The target was a sulfur carrier protein from Actinomycetes.

Target sequence: MVTVLLPGPLRGEAGGASRLSVDAGGTLGAVLDELAADHPRLARRIRDERGELRRYVNVYVDGEDCRHSGGLATPVGEGAQVQVLPSVAGG

Starting binder sequence: DGELIRRVEELIKEAERLLEEVKKADIPDKKNLIDVVEFFIEIVKSFLQRVEAADPGDVEGRAKLYRFYKGLQKMLEMIKRGYEERKAQ

Computed backbone of the complex, before any changes:
């Protein structure tokens, strides 16, 4: 079970929830695919139509920026936390 | 154990000081930056509770908490960079 933490601007796409439990594992991509199955509009706020992370969103796995650890291939284990944070550097 | 608690408490104070500074600043995209800093504070405060509840005898668990803390430090530095960039405009 993986927990996805959502910033305020994204909670409306998750029924107001600040945290979602996702029953997926292995990679960040797999977690986000499972998230998209239950919350398609939220998922579109995180990844574009090509499946790539949007430039204005940073995704962290247990505090580590996924872009520094393999992007969507980043390992995500049981009990991990995924934090979705709007990008503020460079804009 | 007590050292990590103190470090996390200082990180919260640092983020709270940043929030107050951002609120007073005349900068572009201010509301988005405020939202990000507030969310960061929420994350760190939640983490503090996990640190306080941690089993002192779980050495590997404490090591994971320290790695997470280092990640939070890096997040705050990115947020501060975003603030400095906006001030420079």
């Amino acid at each position: 079970m993986v927990t996805v933490l959502l910033p305020g601007p994204l909670r409306g796409e998750a029924g107001g929830a600040s945290r979602l439990s996702v029953d997926a594992g292995g990679t960040l991509g797999a977690v986000l695919d499972e998230l998209a199955a239950d919350h398609p509009r939220l998922a579109r706020r995180i990844r574009d139509e090509r499946g790539e992370l949007r430039r204005y969103v940073n995704v962290y796995v247990d505090g580590e920026d996924c872009r520094h650890s393999g992007g969507l291939a980043t390992p995500v284990g049981e009990g991990a936390q995924v934090q979705v944070l709007p990008s503020v550097a460079g804009g | 154990d007590g050292e990590l608690i103190r470090r996390v408490e200082e990180l919260i104070k640092e983020a709270e000081r940043l929030l107050e500074e951002v609120k007073k600043a005349d900068i572009p995209d201010k509301k988005n930056l405020i939202d990000v800093v507030e969310f960061f504070i929420e994350i760190v405060k939640s983490f503090l509770q996990r640190v306080e509840a941690a089993d002192p005898g779980d050495v590997e668990g404490r090591a994971k908490l320290y790695r997470f803390y280092k990640g939070l430090q890096k997040m705050l530095e990115m947020i501060k960079r975003g603030y400095e960039e906006r001030k420079a405009q």

Every structure and every effect on binding described here was predicted by computation, not measured.

## Design 1: F68M

In the starting binder, the first parent sequence, F68 of helix 3 rested against the target's D62 and G63. With F68M, predicted binding held about steady. Methionine kept the contact with D62 but not G63, suggesting that the latter contributed little. The parent sequence was kept.

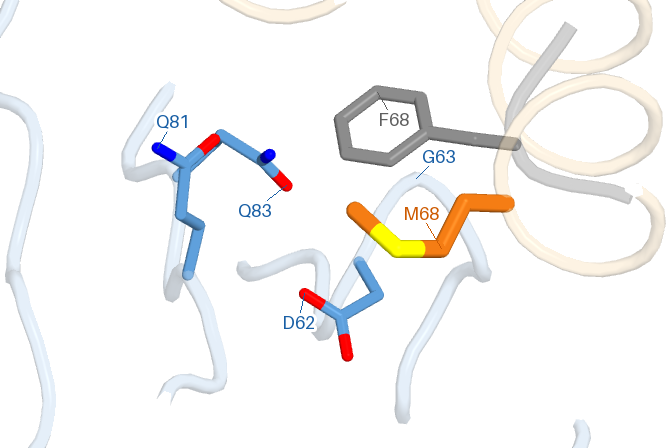
F68M near the target's D62, G63, Q81 and Q83, with the old side chain in gray, the new one in orange and target residues in blue. Each close-up shows one of several predicted models, with close polar atoms joined by dashes; only those that persist from model to model count as bonds in the text.

## Design 2: M75F

The binder's M75, also in helix 3, lay against the target's Y60 and G63. Predicted binding under M75F was severely impaired. The variant had no reliable placement on the target, perhaps because a rigid ring could not fit where flexible methionine had. The change was discarded.

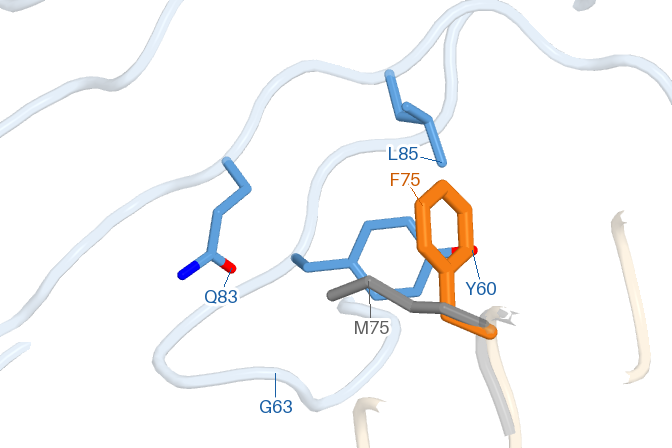
M75F laid onto the parent's pose, near the target's Y60, G63, Q83 and L85.

## Design 3: I43N+M75Q+M78L+R86N

The binder's I43, in helix 2, contacted the target's Q83. In helix 3, M75 met the target's Y60 and G63, M78 grazed V88 and A89, and R86 leaned on V88 and hydrogen-bonded to its backbone. In the I43N+M75Q+M78L+R86N variant, the predicted hold on the target was much weaker. No dependable complex emerged. Making hydrophobic contacts polar and shortening the arginine could both have hurt, but the effects were inseparable. None was kept.

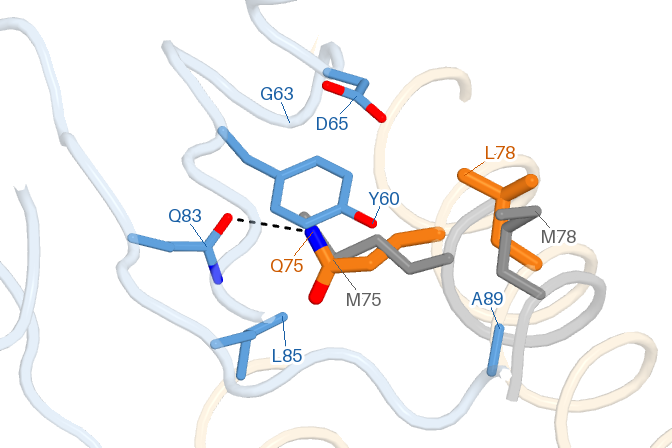
M75Q and M78L near the target's Y60, G63, Q83, L85 and A89.

## Design 4: L33E

The binder's L33, in helix 2, sat against the target's V88. The L33E variant's affinity was estimated to be lower than that of the parent sequence. Its position on the target was uncertain, but a carboxylate would be a poor partner for valine's nonpolar side chain. Leucine stayed.

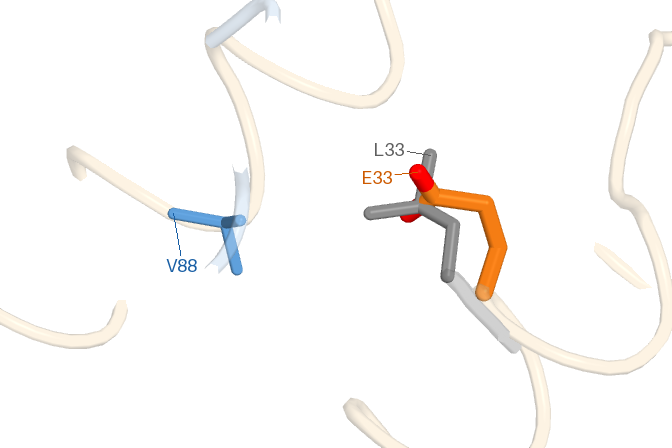
L33E beside the target's V88.

## Design 5: D29N

D29, in a binder loop, had no lasting contact with the target. With D29N, predicted binding was about the same. Asparagine made no lasting contact either, so the charge here appeared to matter little. The change was not adopted.

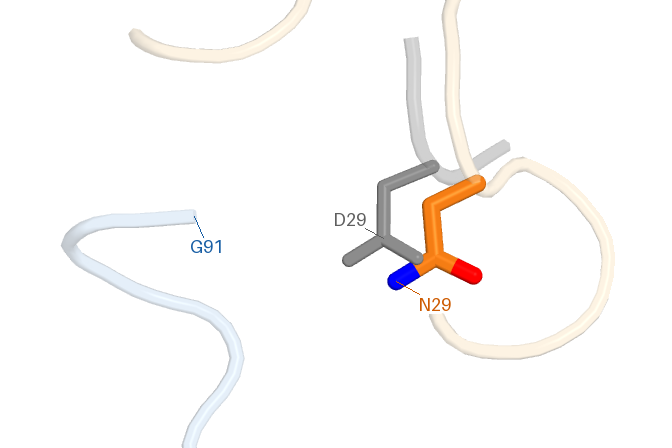
D29N near the target's G91.

## Design 6: F39M

The ring of F39, in binder helix 2, covered the target's L5, L6, P7 and L85. Predicted binding under F39M was impaired. The complex could not be modelled with confidence. Methionine may have given up the ring's broad contact while still demanding considerable room, and it was rejected.

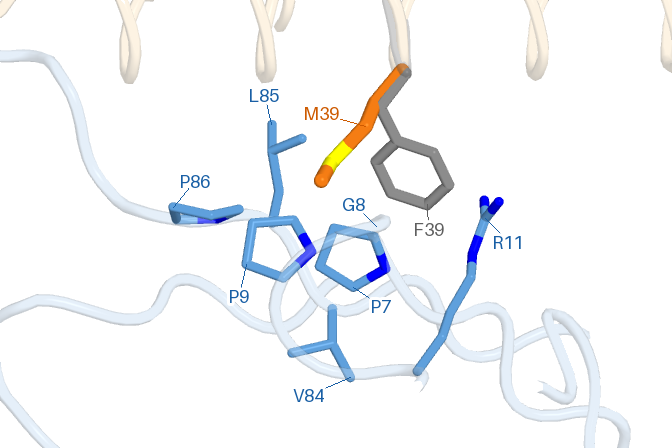
F39M laid onto the parent's pose, near the target's P7, P9, R11, L85 and P86.

## Design 7: K13R+E42M+Q49E+F68W

The binder's K13 (helix 1) and Q49 (helix 2) had no persistent target contacts. E42 formed a salt bridge with the target's R11, and F68 met D62 and G63. In the K13R+E42M+Q49E+F68W variant, the predicted hold on the target was stronger.

M42 traded the salt bridge for contact with the target's L5 and S18, while the larger W68 kept D62 and G63 and also reached Q81. R13 and E49 made no steady contacts. Elsewhere in the binder, R50 gained a hydrogen bond to the backbone of target G79, K64 formed a salt bridge with D62, and V36 lost contact with L85. The added nonpolar surface may have helped, although no single change could be credited. This became the parent sequence.

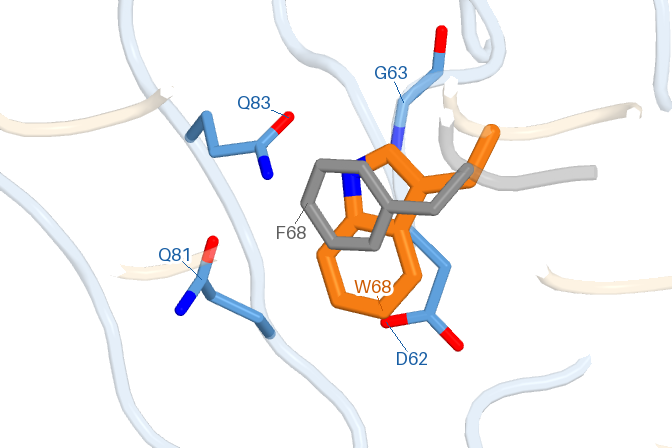
F68W near the target's D62, G63, Q81 and Q83.

## Design 8: R50L

The binder's R50, in helix 2, donated a hydrogen bond to the backbone of the target's G79. The R50L variant's affinity was estimated to be far below that of the parent sequence. No convincing binding arrangement was found. Leucine's side chain cannot form hydrogen bonds, so a polar anchor was probably lost. Arginine was retained.

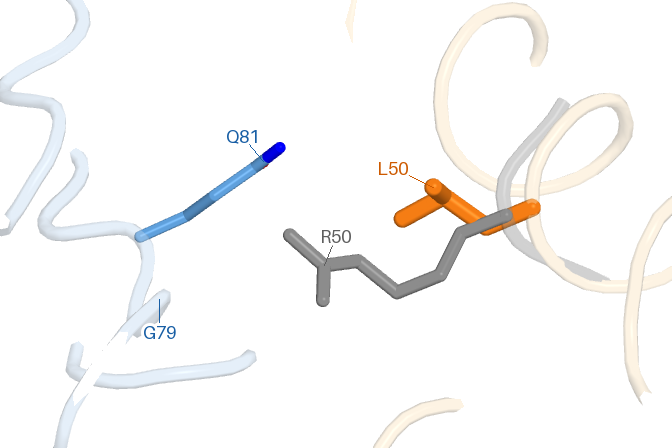
R50L near the target's G79 and Q81.

## Design 9: F39A

In the parent sequence, F39 contacted the target's L5, L6, P7, V84 and L85. With F39A, predicted binding improved greatly.

Alanine touched only P7, but the surrounding interface shifted. The binder's N32 gained a hydrogen bond to the backbone of target S87, and V36 regained L85. Meanwhile, the binder's L33, M75 and M78 lost contact with the target's V88, G63 and L85, respectively. A plausible reading is that the ring had propped helix 2 away from the target. Methionine in design 6 would have been too large to relieve that crowding, whereas alanine let the helix settle. This became the parent sequence.

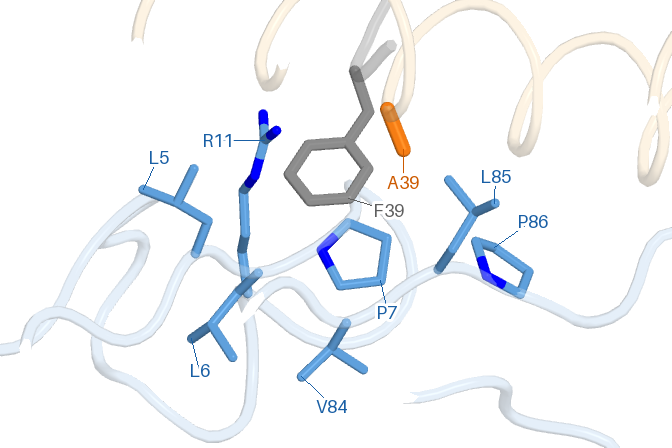
F39A near the target's L5, L6, P7, V84 and L85.

## Design 10: L33Q+F40A+I43L+E49D

These changes all lay in binder helix 2. L33 now had no steady target contact, F40 brushed the target's L85, I43 met Q83, and E49 lightly touched R19. Predicted binding under L33Q+F40A+I43L+E49D was severely impaired. The binder found no well-defined position. Removing the F40 ring or reshaping I43 might have disturbed the helix's fit, but neither was tested alone. The set was discarded.

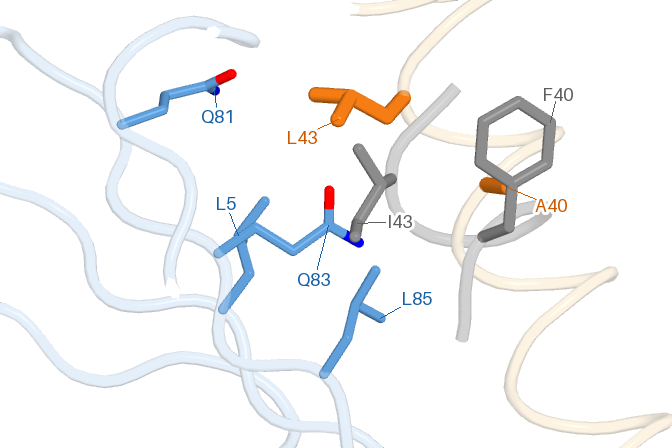
I43L and F40A near the target's L5, Q81, Q83 and L85.

## Design 11: L33F+R50L+E60A+W68M

The binder's L33 and E60 (helix 3) lacked steady target contacts. R50 bonded to the target's G79 backbone, and W68 spanned D62, G63 and Q81. In the L33F+R50L+E60A+W68M variant, the predicted hold on the target was much weaker.

F33 reached the target's V88, L50 lay against Q81 without the G79 bond, M68 kept only D62, and A60 made no steady contact. The binder's I43 gained target L85, but V36 lost L85, M78 lost V88, and S46 lost a hydrogen bond to Q81. Given design 8, R50L was a likely contributor. The parent sequence stood.

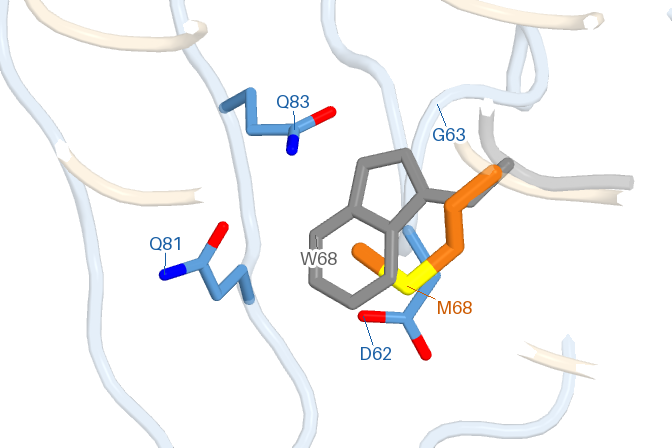
W68M near the target's D62, G63, Q81 and Q83.

## Design 12: W68M

Here the binder's W68, which touched the target's D62, G63 and Q81, was changed alone. The W68M variant's affinity was estimated to be lower than that of the parent sequence. Methionine touched only D62, and a new salt bridge from binder R50 to that residue did not compensate. Since methionine had roughly matched phenylalanine in design 1, tryptophan's advantage probably lay in its reach toward Q81. It was kept.

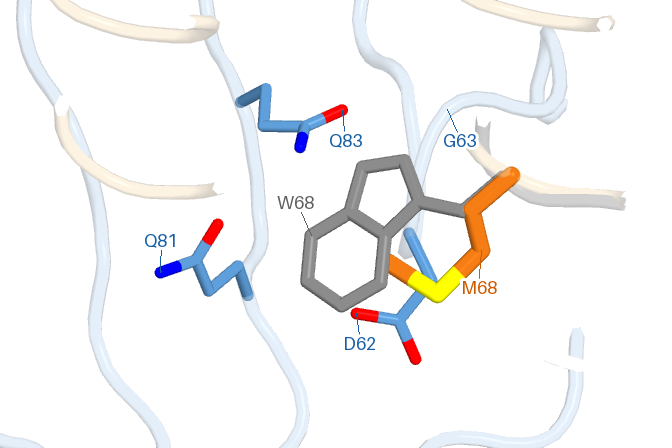
W68M as a single change, beside the target's D62, G63, Q81 and Q83.

## Design 13: D55S

D55 lay in a binder loop, with no regular target contact. With D55S, predicted binding held roughly steady. Serine also stayed clear of the target, which probably explained the tolerance, although the binder's M75 regained contact with target G63. The change was not carried forward.

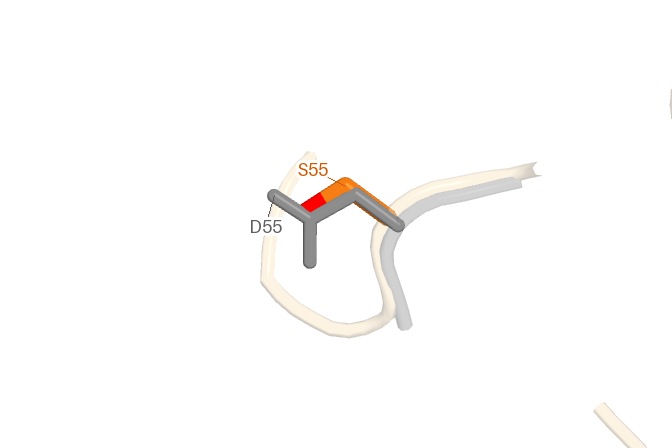
D55S, with no target residue close enough to be drawn.

## Design 14: F40Y+I43T+L72R+R86T

The binder's F40 and L72 (helix 3) skimmed the target's L85 and G63, respectively. I43 contacted Q83, and R86 bonded to the V88 backbone. Predicted binding under F40Y+I43T+L72R+R86T was greatly impaired. No trustworthy complex was obtained. Polar or charged groups at hydrophobic positions may have been costly, as may shortening R86, but the cause was unresolved. All were dropped.

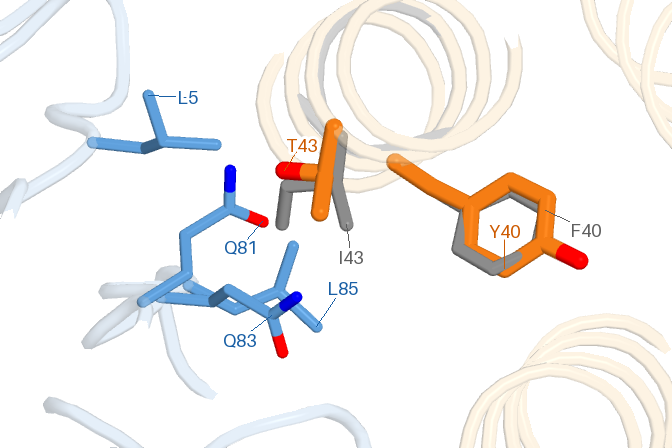
I43T and F40Y laid onto the parent's pose, near the target's L5, Q81, Q83 and L85.

## Design 15: E49R

The binder's E49 made only glancing contact with the target's R19. In the E49R variant, the predicted hold on the target was much weaker. The binder could not be placed reliably. Repulsion between the arginines was a likely reason, since neutral glutamine and acidic glutamate had both been accommodated here. Glutamate stayed.

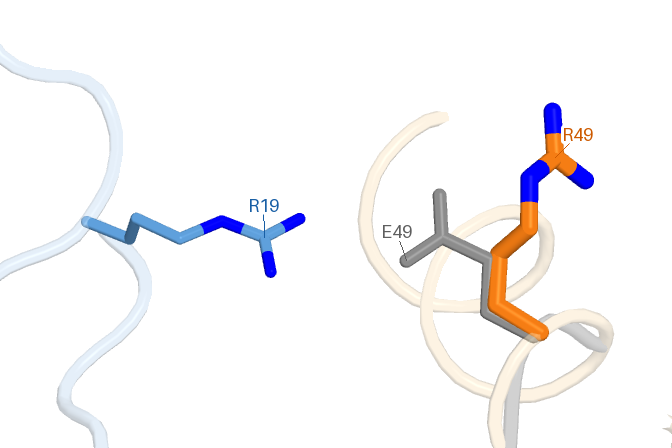
E49R laid onto the parent's pose, beside the target's R19.

## Design 16: V36I+M42I+I43V+R50K

Along binder helix 2, V36 met the target's L85, P86 and V88, M42 met L5, I43 met Q83, and R50 bonded to the G79 backbone. The V36I+M42I+I43V+R50K variant's affinity was estimated to be far below that of the parent sequence. Its binding arrangement was uncertain. Each change preserved chemical class but altered shape or reach, suggesting a close fit without revealing which change mattered. None was adopted.

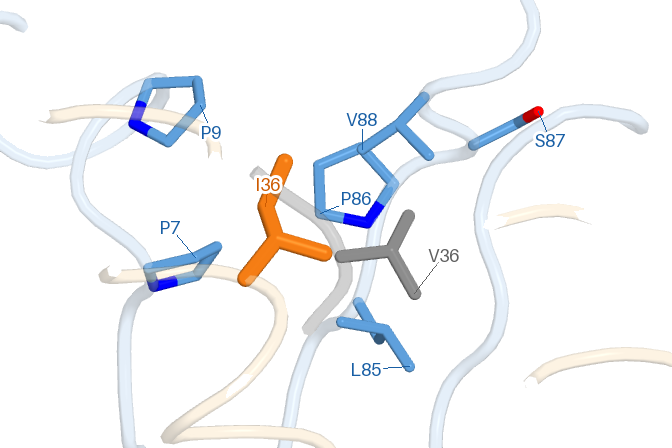
V36I near the target's P7, P9, L85, P86 and V88.

## Design 17: V36A

The binder's V36, about one helical turn from A39, contacted the target's L85, P86 and V88. With V36A, predicted binding improved. Alanine kept only P86, but the binder's L33 and R86 now nestled against target V88, while M78 lost that contact. As at position 39, a smaller side chain may have let neighboring residues fit better. This became the parent sequence.

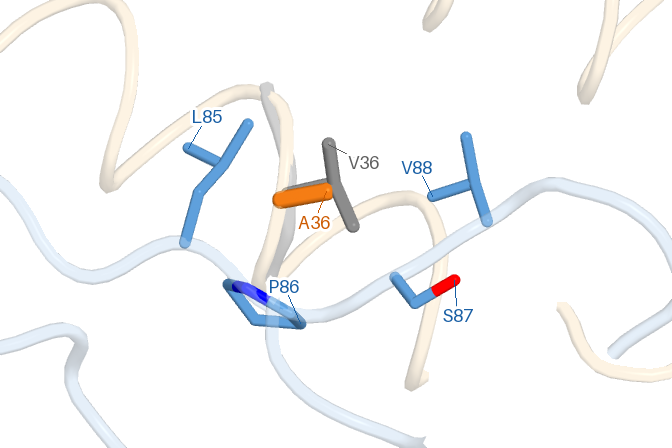
V36A near the target's L85, P86, S87 and V88.

## Design 18: D29K+A36V+A39S+I43M

The binder's D29 grazed the target's G91, A36 touched P86, A39 touched P7, and I43 met L5 and Q83. Predicted binding under D29K+A36V+A39S+I43M was severely impaired.

K29 had no steady contact, V36 met P86 and V88, S39 stayed against P7, and M43 kept Q83 but exchanged L5 for L85. The binder's L33 and R86 no longer nestled against target V88. Restoring valine reversed design 17 and probably contributed, while the other changes' shares were unknown. The set was rejected.

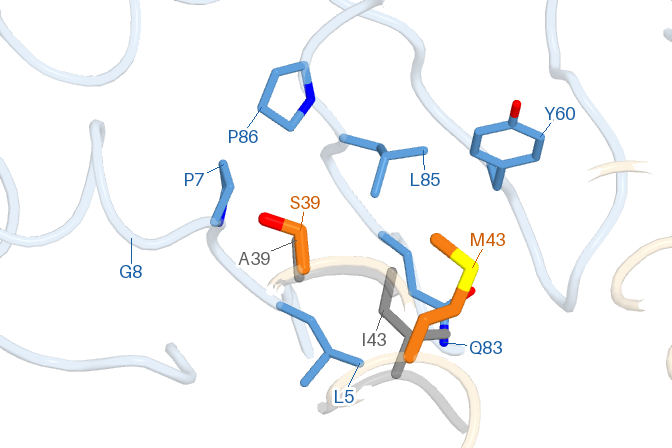
I43M and A39S near the target's L5, P7, Q83 and L85.

## The resulting binder

Design 17 was the best overall. It carried K13R+V36A+F39A+E42M+Q49E+F68W, had a confidently modelled interface, and was predicted to bind far better than the starting binder.

Final binder sequence: DGELIRRVEELIREAERLLEEVKKADIPDKKNLIDAVEAFIMIVKSFLERVEAADPGDVEGRAKLYRWYKGLQKMLEMIKRGYEERKAQ

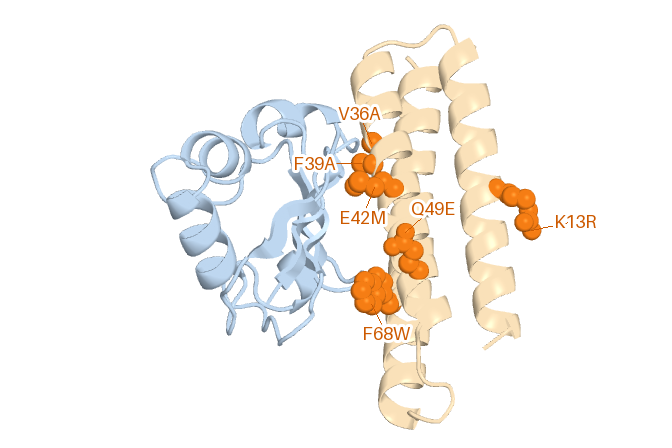
The final complex, with the target in pale blue, the binder in pale orange and the side chains that differ from the start as orange spheres.

The predictions favored a binder that met the target with helices 2 and 3. Opposite the target's P86 and P7, they preferred alanine at binder positions 36 and 39, even though larger residues touched more of the target. Hydrophobic side chains flanked these small ones, with L33 against the target's V88, M42 against L5, and I43 against L5 and Q83. On helix 3, a broad tryptophan at 68 spanned the target's D62, G63 and Q81, flexible M75 met Y60 and L85, and I79 also met L85.

Hydrogen bonds ran from the binder's N32, R50 and R86 to the target backbone at S87, G79 and V88, and from S46 to Q81. Of these binder residues, only R50 was changed alone, and the result favored keeping its long polar side chain.

The predictions argued against bulk at binder positions 36 and 39, glutamate at 33, arginine at 49 near the target's R19, leucine at 50, methionine in place of W68, and phenylalanine at 75. Small polar substitutions at loop positions 29 and 55 made little predicted difference.